# Recognition of an HTH cro/C1-type protein by a minibinder

The target was an HTH cro/C1-type domain-containing protein, a member of the helix-turn-helix family.

Target sequence: MQREVGYEWRLREVMAAHGMYQTSDLVAPLAERGINLSVSQVHRLVSGKPERLSLPVLAAVCDIFACTPADLITTSAEDKTVRRTGTDTGAINLNAKRPTRARLRPDS

Its binding site centered on a helix and the loop that follows it, which together offer a mixture of charged, polar and nonpolar side chains. The binder was a largely helical protein of 84 residues.

Starting design: SNSNANEENNDEIPVRFSSEEEVEEFFESGFEEYVVYYMKKGKLSRKELKRKVLKDVSKDFPKEKRLYPKEFEKALERVMKRLQ

Modelled complex:
């Protein structure tokens, strides 16, 4: 069974909710918290979708906006429907009780 | 110490793009921030402003520009069009 995982980076939305509309608006607040990123790195943080982020940066952003990591990062995961070794039913419906949007059908 | 603040390759914030629109927005936002900065500093002709922001964004995001040159040009033209 293979898992597909993804994430959304919501920093722009959180910034907008706090009246911050430019990426450079984060430079000074981050510096106040010991995070000295260049303007270009702050721009990557906000306007890009980071693949890696240090925990100190994450913590600083959370303090700036009085939020939690869950407010900045939404994750998702789902099972890929693959055959198990051996032969059995094709799709898995035991992926818990009634997977959403899979092509599950009620047992009739 | 701080000597590598701007040129540091610090790939601790590597980024990804899911579409050409995301790349265009990335560059557009970068150009707009420099436009705001220079407009606050003084009055520049439209031509001088374009030259300055082009240079600054090229220096800040050379890898992204190299990978997405069409989106870079499109973003610059969009920003400049809004300024008249």
């Amino acid at each position: 069974m293979q898992r597909e995982v993804g994430y959304e980076w919501r920093l722009r939305e959180v910034m907008a909710a706090h009246g911050m509309y430019q990426t450079s608006d984060l430079v000074a607040p981050l510096a106040e918290r010991g995070i000295n990123l260049s303007v270009s790195q702050v721009h990557r943080l906000v306007s890009g979708k980071p693949e890696r982020l240090s925990l100190p940066v994450l913590a600083a952003v959370c303090d700036i906006f009085a939020c939690t990591p869950a407010d900045l990062i939404t994750t998702s995961a789902e099972d890929k429907t693959v055959r198990r070794t051996g032969t059995d039913t094709g799709a898995i419906n035991l992926n818990a009780k009634r997977p959403t949007r899979a092509r599950l059908r009620p047992d009739s | 110490s701080n000597s590598n603040a701007n040129e540091e390759n610090n790939d601790e914030i590597p980024v990804r793009f899911s579409s050409e629109e995301e790349v265009e927005e990335f560059f557009e936002s970068g150009f707009e921030e420099y436009v705001v900065y220079y407009m606050k500093k003084g009055k520049l002709s439209r031509k001088e402003l374009k030259r300055k922001v082009l240079k600054d964004v090229s220096k800040d995001f050379p890898k992204e520009k190299r990978l997405y040159p069409k989106e870079f040009e499109k973003a610059l033209e969009r920003v400049m069009k809004r300024l008249q």

All structures were modeled and all effects on binding estimated from them, without any experimental test. Every substitution was made in the binder, and each trial was compared with the baseline, the best design up to that point.

## Trial 1: E12→R and F26→Q

E12→R with F26→Q gave a much poorer predicted binder, for which no reliable complex emerged. Binder E12 had made no steady contact, whereas F26, in the second helix, had rested against target H43, R44, S47 and G48. Replacing its broad aromatic face with a flexible amide was the likelier cause, though the two substitutions were not separated.

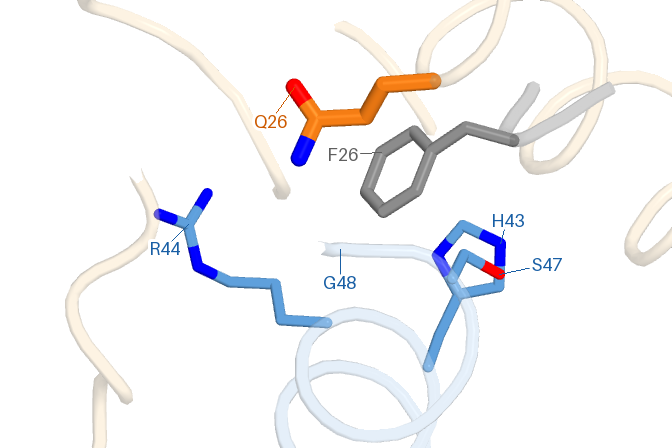
F26→Q beside target H43, R44, S47 and G48, with the old side chain gray, the new one orange and the target blue. Only one of the repeated predictions is pictured each time, with dashes for its possible hydrogen bonds; the description keeps to bonds found in a majority of the models.

## Trial 2: S18→D

S18→D alone produced a better predicted binder and set a new baseline. The serine, in a binder loop, had no lasting partner, but the aspartate formed a salt bridge with target K49. Placing a negative charge within reach of that lysine probably explained the gain.

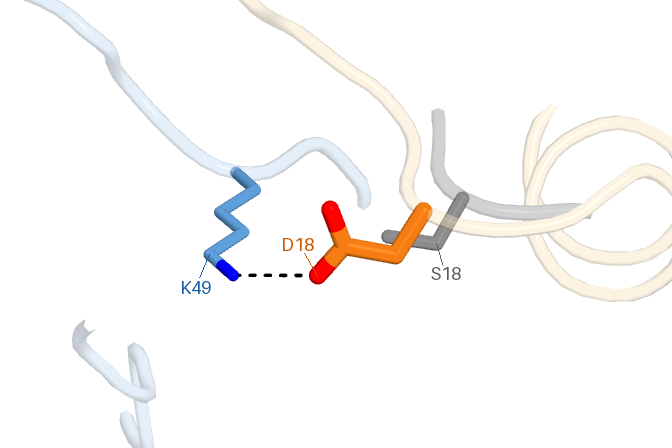
S18→D with target K49.

## Trial 3: S29→E and F61→Y

With S29→E and F61→Y, predicted binding was essentially unchanged, and neither was kept. Binder Y61 preserved the phenylalanine's contacts with target S40, H43 and R44 and added a hydrogen bond to H43. Binder E29 gave up the serine's hydrogen bond to H43, kept one to S47 and paired with target R12. Elsewhere, binder E33 lost packing against target Q22 and T23, so gains and losses may have canceled.

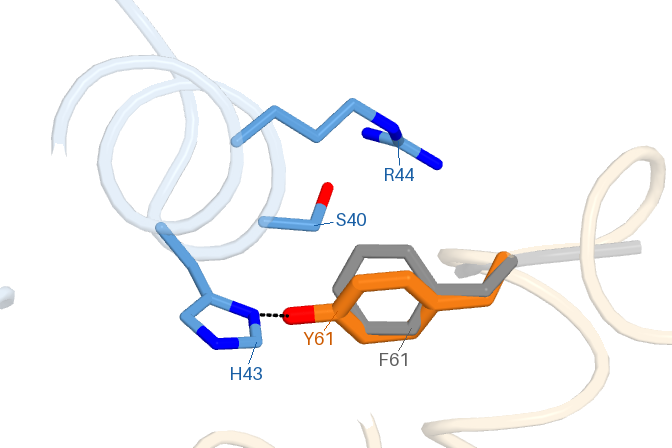
F61→Y near target S40, H43 and R44, with the old binder laid onto the new pose.

## Trial 4: I13→K, R16→Q and F26→Q

Combining I13→K, R16→Q and F26→Q made a far poorer predicted binder, with no trustworthy placement on the target. In the baseline, binder I13 lay against target L45 and P50, an unpromising setting for a charged lysine, and binder R16 touched target E51. With the F26 ring removed as well, no single substitution could be blamed.

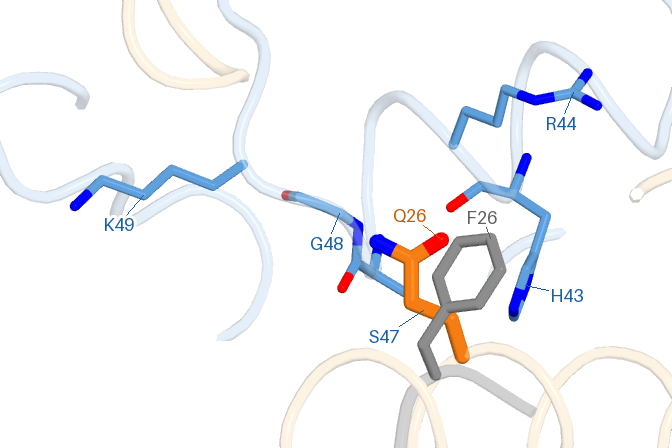
F26→Q near target H43, R44, S47, G48 and K49, with the variant laid onto the earlier pose.

## Trial 5: F26→I and Y34→M

The design carrying F26→I and Y34→M was a much poorer predicted binder. Binder I26 kept the backbone hydrogen bond to target H43, but its packing shrank to S47 alone. Binder M34 newly reached target V39 and S40, while the bridge from binder D18 to target K49 disappeared. A branched hydrophobic group apparently could not cover the same surface as a flat ring.

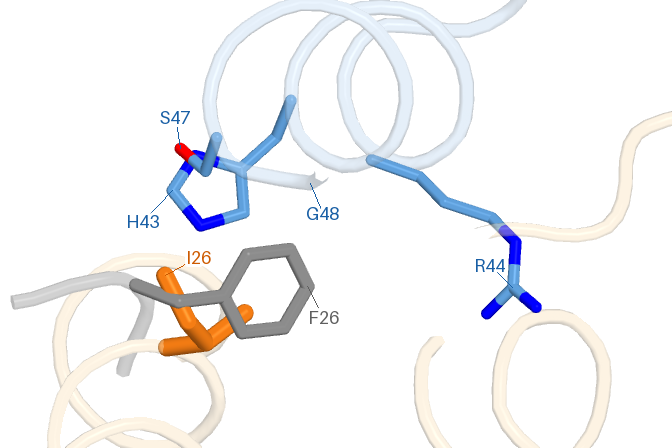
F26→I beside target H43, R44, S47 and G48.

## Trial 6: E12→L, P14→E and S29→Y

A poorer predicted binder resulted from E12→L, P14→E and S29→Y. Binder L12 reached target V57, and binder E14 added a salt bridge and a backbone hydrogen bond with target R52. Binder Y29 leaned on target R12 and S47 but lost the serine's hydrogen bonds to H43 and S47. That loss may have outweighed the attractive new contacts.

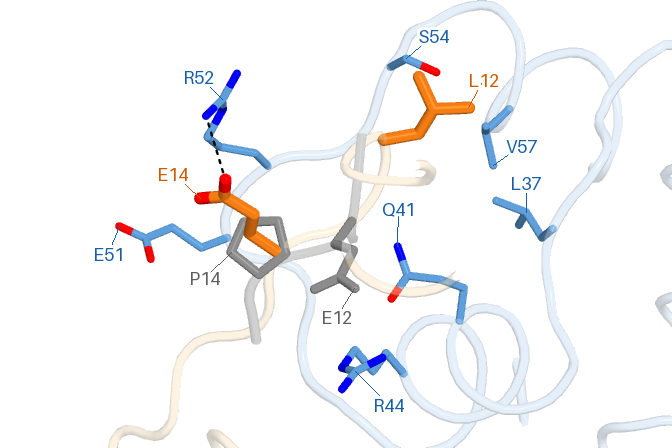
P14→E and E12→L near target Q41, E51, R52 and V57.

## Trial 7: F26→Q, E33→G and E64→W

F26→Q, E33→G and E64→W together yielded a far poorer predicted binder whose position remained uncertain. Besides the F26 ring, they removed the binder E33 side chain, which had hydrogen-bonded around target T23 and S24, and the charge of binder E64, which had paired with target R44. Glycine also tends to destabilize helices, so each substitution was a plausible liability.

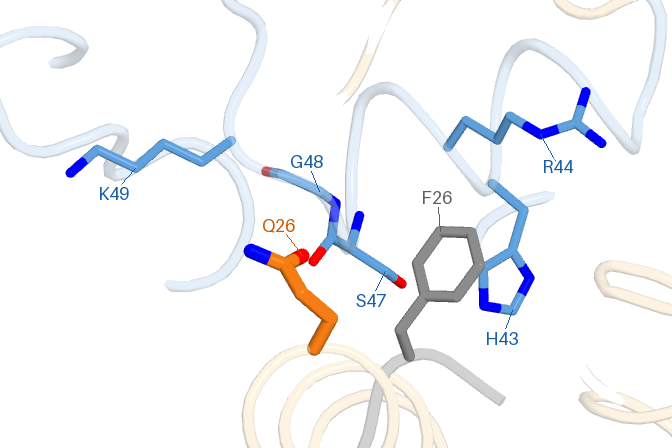
F26→Q with target H43, R44, S47, G48 and K49.

## Trial 8: P14→R and K63→R

P14→R with K63→R gave a better predicted binder, and both entered the baseline. The proline had made a backbone hydrogen bond with target E51. Binder R14 bonded to the backbones of both E51 and R52 and lay against both residues, despite sharing the charge of R52. Unlike proline, arginine has a backbone NH to donate, although glutamate had gained this bond in trial 6 without an overall benefit. Binder R63 only grazed target E51, and binder I13 now reached target L53. The credit could not be divided between the substitutions.

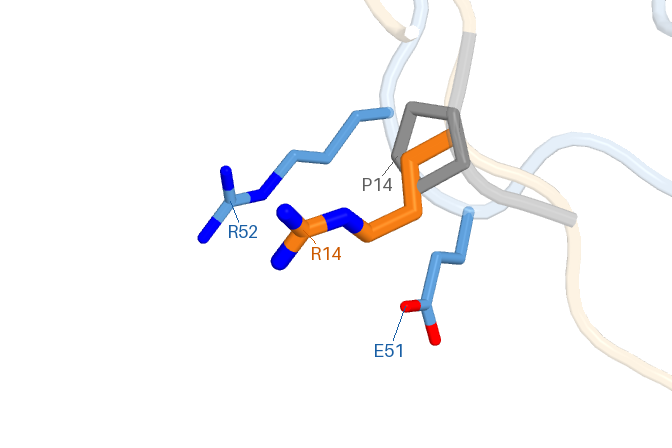
P14→R beside target E51 and R52.

## Trial 9: E20→A, F61→Y and Y68→F

The variant with E20→A, F61→Y and Y68→F was a better predicted binder and became the baseline. Binder positions 20 and 68 had no steady target contact before or after. Binder Y61 retained the ring's contacts with target S40, H43 and R44 and again hydrogen-bonded to H43, while binder Y34 and Y37 settled against target S40 and V39, respectively. The added hydroxyl offered the most direct explanation, but indirect effects of the other substitutions remained possible.

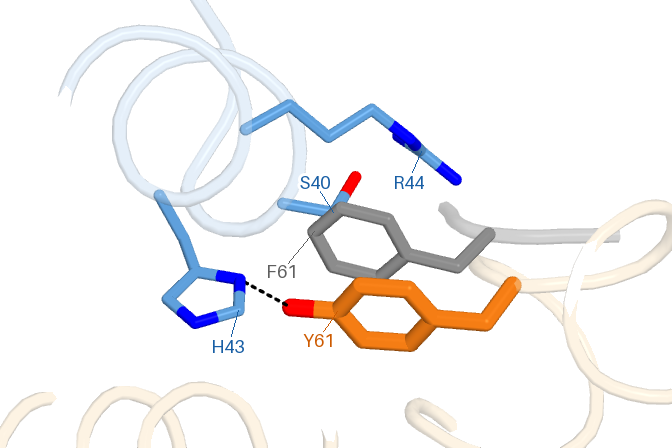
F61→Y with target S40, H43 and R44, the old binder laid onto the new pose.

## Trial 10: D18→I and F26→Y

D18→I and F26→Y led to a much poorer predicted binder, and no dependable complex was found. Isoleucine could not replace the salt bridge from binder D18 to target K49. Tyrosine preserved the ring at binder position 26, but its hydroxyl may have been hard to accommodate near target S47 and G48. Either substitution could have contributed.

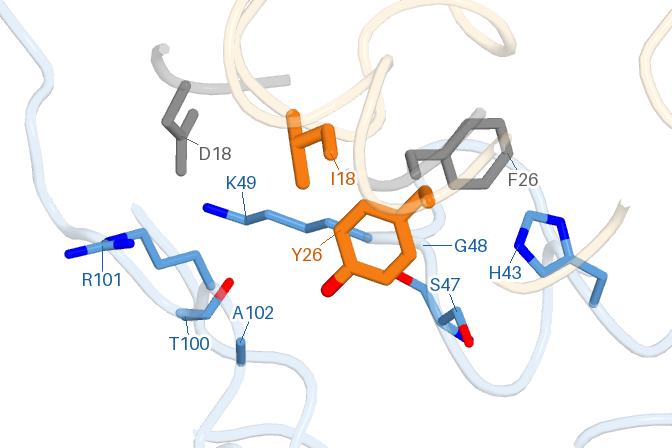
F26→Y and D18→I near target H43, S47, G48 and K49, with the variant laid onto the earlier pose.

## Trial 11: E12→H and I13→H

Introducing E12→H and I13→H gave a far poorer predicted binder with an unresolved binding mode. Binder E12 had only brushed the target, whereas I13 had nestled among target Q41, R44, L45, P50 and L53. A flat, polar imidazole probably fitted that largely nonpolar hollow badly.

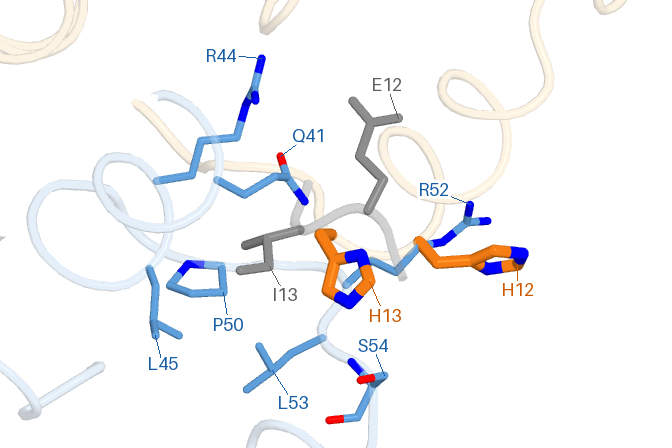
I13→H and E12→H near target Q41, L45, P50 and L53, with the variant laid onto the earlier pose.

## Trial 12: E21→D

On its own, E21→D made a poorer predicted binder. Neither side chain at this position in the binder's second helix held a steady target contact. Elsewhere, binder I13, R16 and Y34 lost touch with target L53, Y7 and V39, respectively. Aspartate's lower helix propensity may have been responsible, but the local contacts gave no answer.

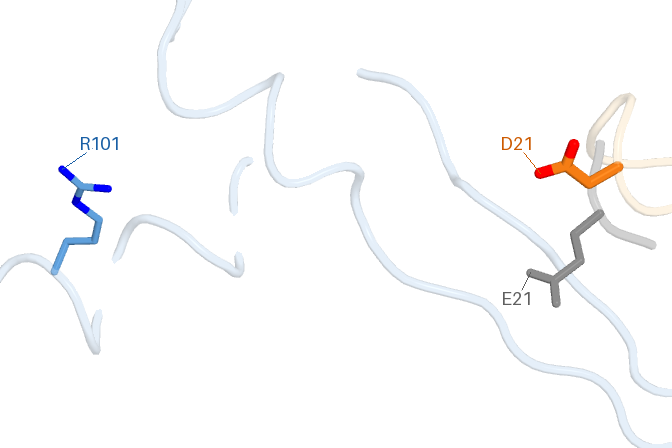
E21→D with target R101.

## Trial 13: I13→L and E21→Q

The pair I13→L and E21→Q produced a much poorer predicted binder. Binder L13 still met target Q41, R44 and L45 but no longer reached P50 or L53, and Q21, like the glutamate, had no steady partner. The binder shifted, and the salt bridge its R63 had by then formed with target E51 was lost. Leucine differs from isoleucine only in branching, which suggested that shape mattered here, although Q21 may also have played a part.

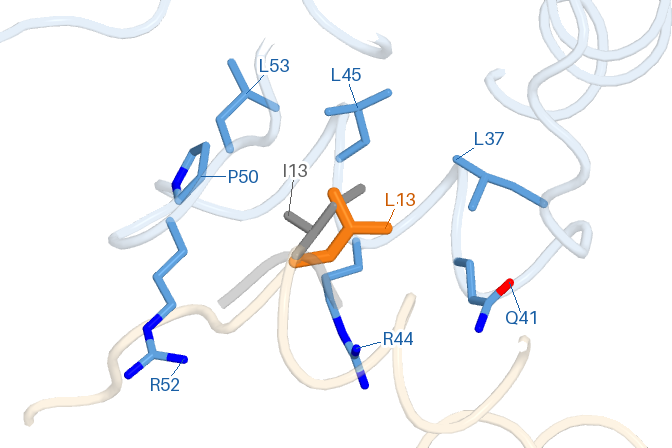
I13→L among target Q41, R44, L45, P50 and L53.

## Trial 14: I13→T and Y34→N

I13→T with Y34→N was a far poorer predicted binder. Of the isoleucine's partners on the target, binder T13 retained only P50. Binder N34 stayed against target V39 and hydrogen-bonded to S40, but the binder moved and its D18 parted from target K49. Threonine branches as isoleucine does, yet was probably too small and polar to fill the hollow.

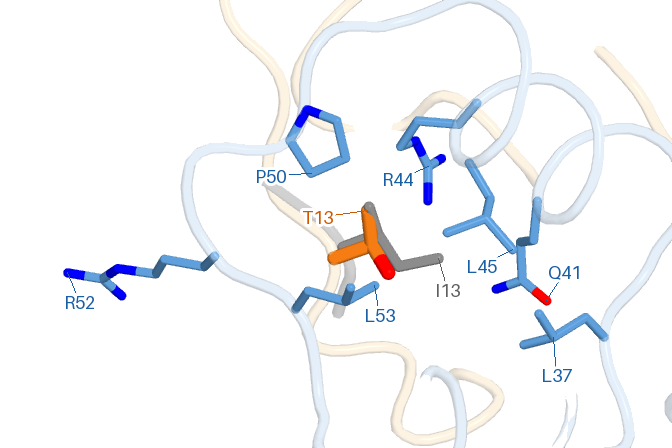
I13→T among target Q41, R44, L45, P50 and L53.

## Trial 15: S29→E

Tested alone, S29→E gave a much poorer predicted binder. The serine's hydrogen bond to target H43 gave way to packing against H43, a hydrogen bond to S47 and a salt bridge with target R12. Meanwhile, binder I13 withdrew from target P50 and L53, and binder Y34 from target S40. The longer side chain seemingly made its contacts at the expense of the wider fit. In trial 3, on an earlier baseline, F61→Y may have masked such a cost.

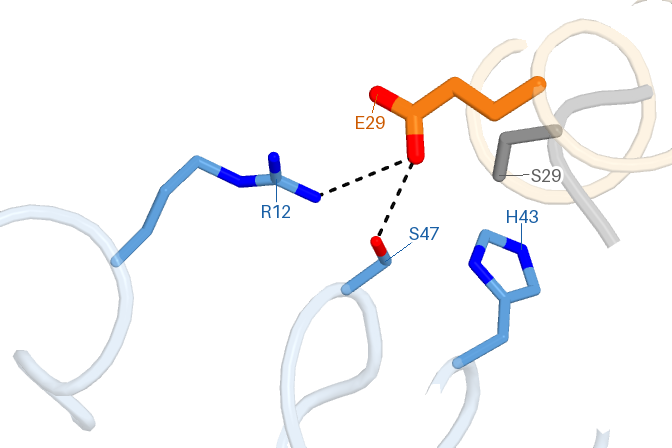
S29→E with target R12, H43 and S47.

## Trial 16: R16→P, Y61→F and R63→Q

A far poorer predicted binder came from R16→P, Y61→F and R63→Q. Binder P16, lacking a backbone NH, lost the arginine's hydrogen bond to target K49 and its packing against Y7 and K49. In the displaced complex, binder F61 touched only target S40, and binder Q63 had no counterpart to the salt bridge with target E51. All three weakened the contact network, leaving their individual costs unknown.

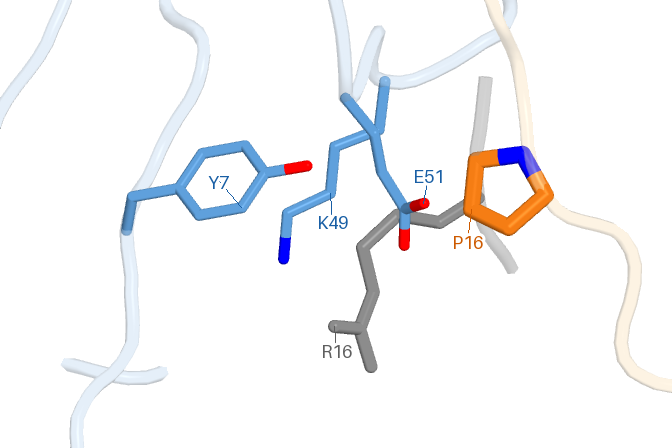
R16→P near target Y7, K49 and E51.

## Trial 17: N10→E and V15→N

With N10→E and V15→N, the design became a much poorer predicted binder. Position 10 had no steady target contact in either form. Binder V15 had fitted against target R44, G48 and K49, but N15 merely brushed E51. The binder shifted, and its I13 left target R44, L45 and P50, suggesting that the small nonpolar valine had helped seat the whole loop.

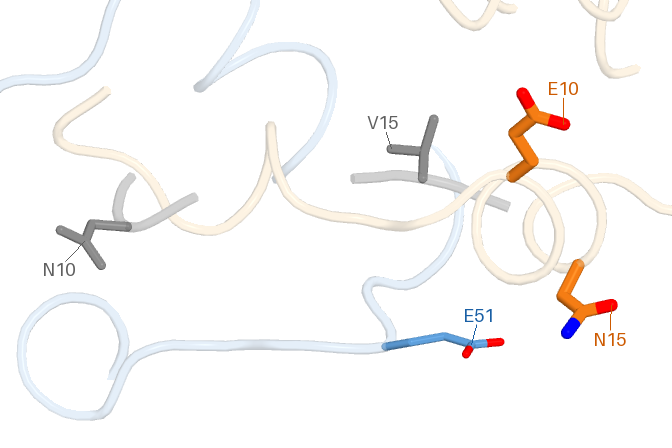
V15→N and N10→E with target E51, the old binder laid onto the new pose.

## Trial 18: R16→K, E22→D and E64→D

R16→K, E22→D and E64→D gave a far poorer predicted binder. Binder K16 kept the backbone bond to target K49 but lost packing against Y7 and K49. Binder D64 still paired with target R44, and position 22 remained without a steady partner. The binder also lost contacts from I13 to target P50, D18 to K49 and Y61 to H43. Preserving charge was apparently not enough when side-chain length and shape changed.

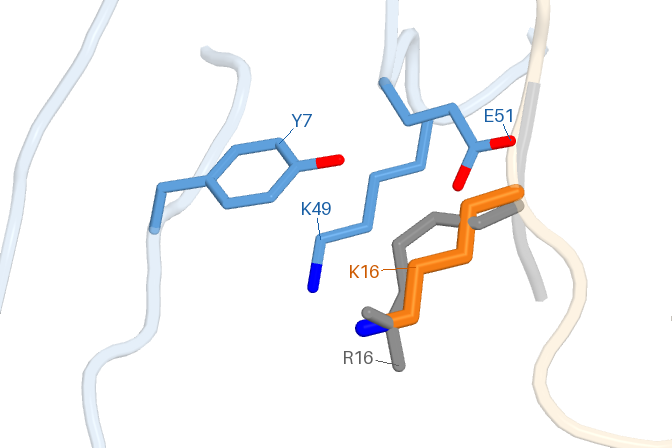
R16→K beside target Y7, K49 and E51.

## Trial 19: R14→Y, D18→E and E25→Q

The combination of R14→Y, D18→E and E25→Q was a much poorer predicted binder. Binder Y14 kept the arginine's backbone bonds and packing with target E51 and R52, and position 25 made no steady contact either way. Binder E18, however, failed to pair with target K49. As the binder shifted, its E12 gained contacts with target S54 while its R16 lost Y7 and K49. Disruption around K49 was a plausible cause, though not an isolated one.

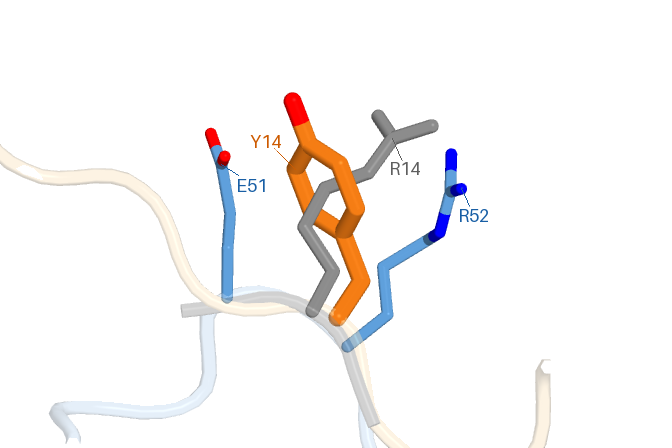
R14→Y with target E51 and R52.

## What the target wants from a binder

The best design was the baseline from trial 9, carrying P14→R, S18→D, E20→A, F61→Y, K63→R and Y68→F. It was a far better predicted binder than the starting design, and its interface was modeled with confidence.

Final design: SNSNANEENNDEIRVRFDSAEEVEEFFESGFEEYVVYYMKKGKLSRKELKRKVLKDVSKDYPREKRLFPKEFEKALERVMKRLQ

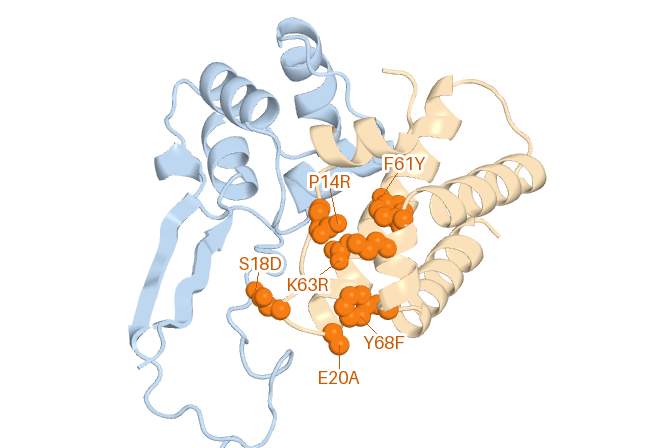
The final complex, with the target pale blue, the binder pale orange and side chains that differ from the start as orange spheres.

Along the target's loop, the predictions favored a closely fitted binder segment: I13 in the hollow lined by target L45, P50 and L53, a small nonpolar V15 against target G48, and arginines at 14 and 16 making backbone hydrogen bonds. A short acidic side chain at binder position 18, facing target K49, was the only gain traced to a single substitution.

Around target H43 and R44, they favored phenylalanine at binder position 26, a small hydrogen-bonding serine at 29 and a tyrosine at 61. Binder E33 held target T23, Y34 and Y37 covered target V39, and R63 and E64 supplied opposite charges to target E51 and R44.

The predictions disfavored every variant that replaced binder I13, V15, R16 or F26, even conservatively, although those substitutions always came with others. They also argued against larger side chains at 29 and aspartate at 21. Throughout, a new salt bridge or hydrogen bond was predicted to be worth little if the existing fit loosened to make room for it.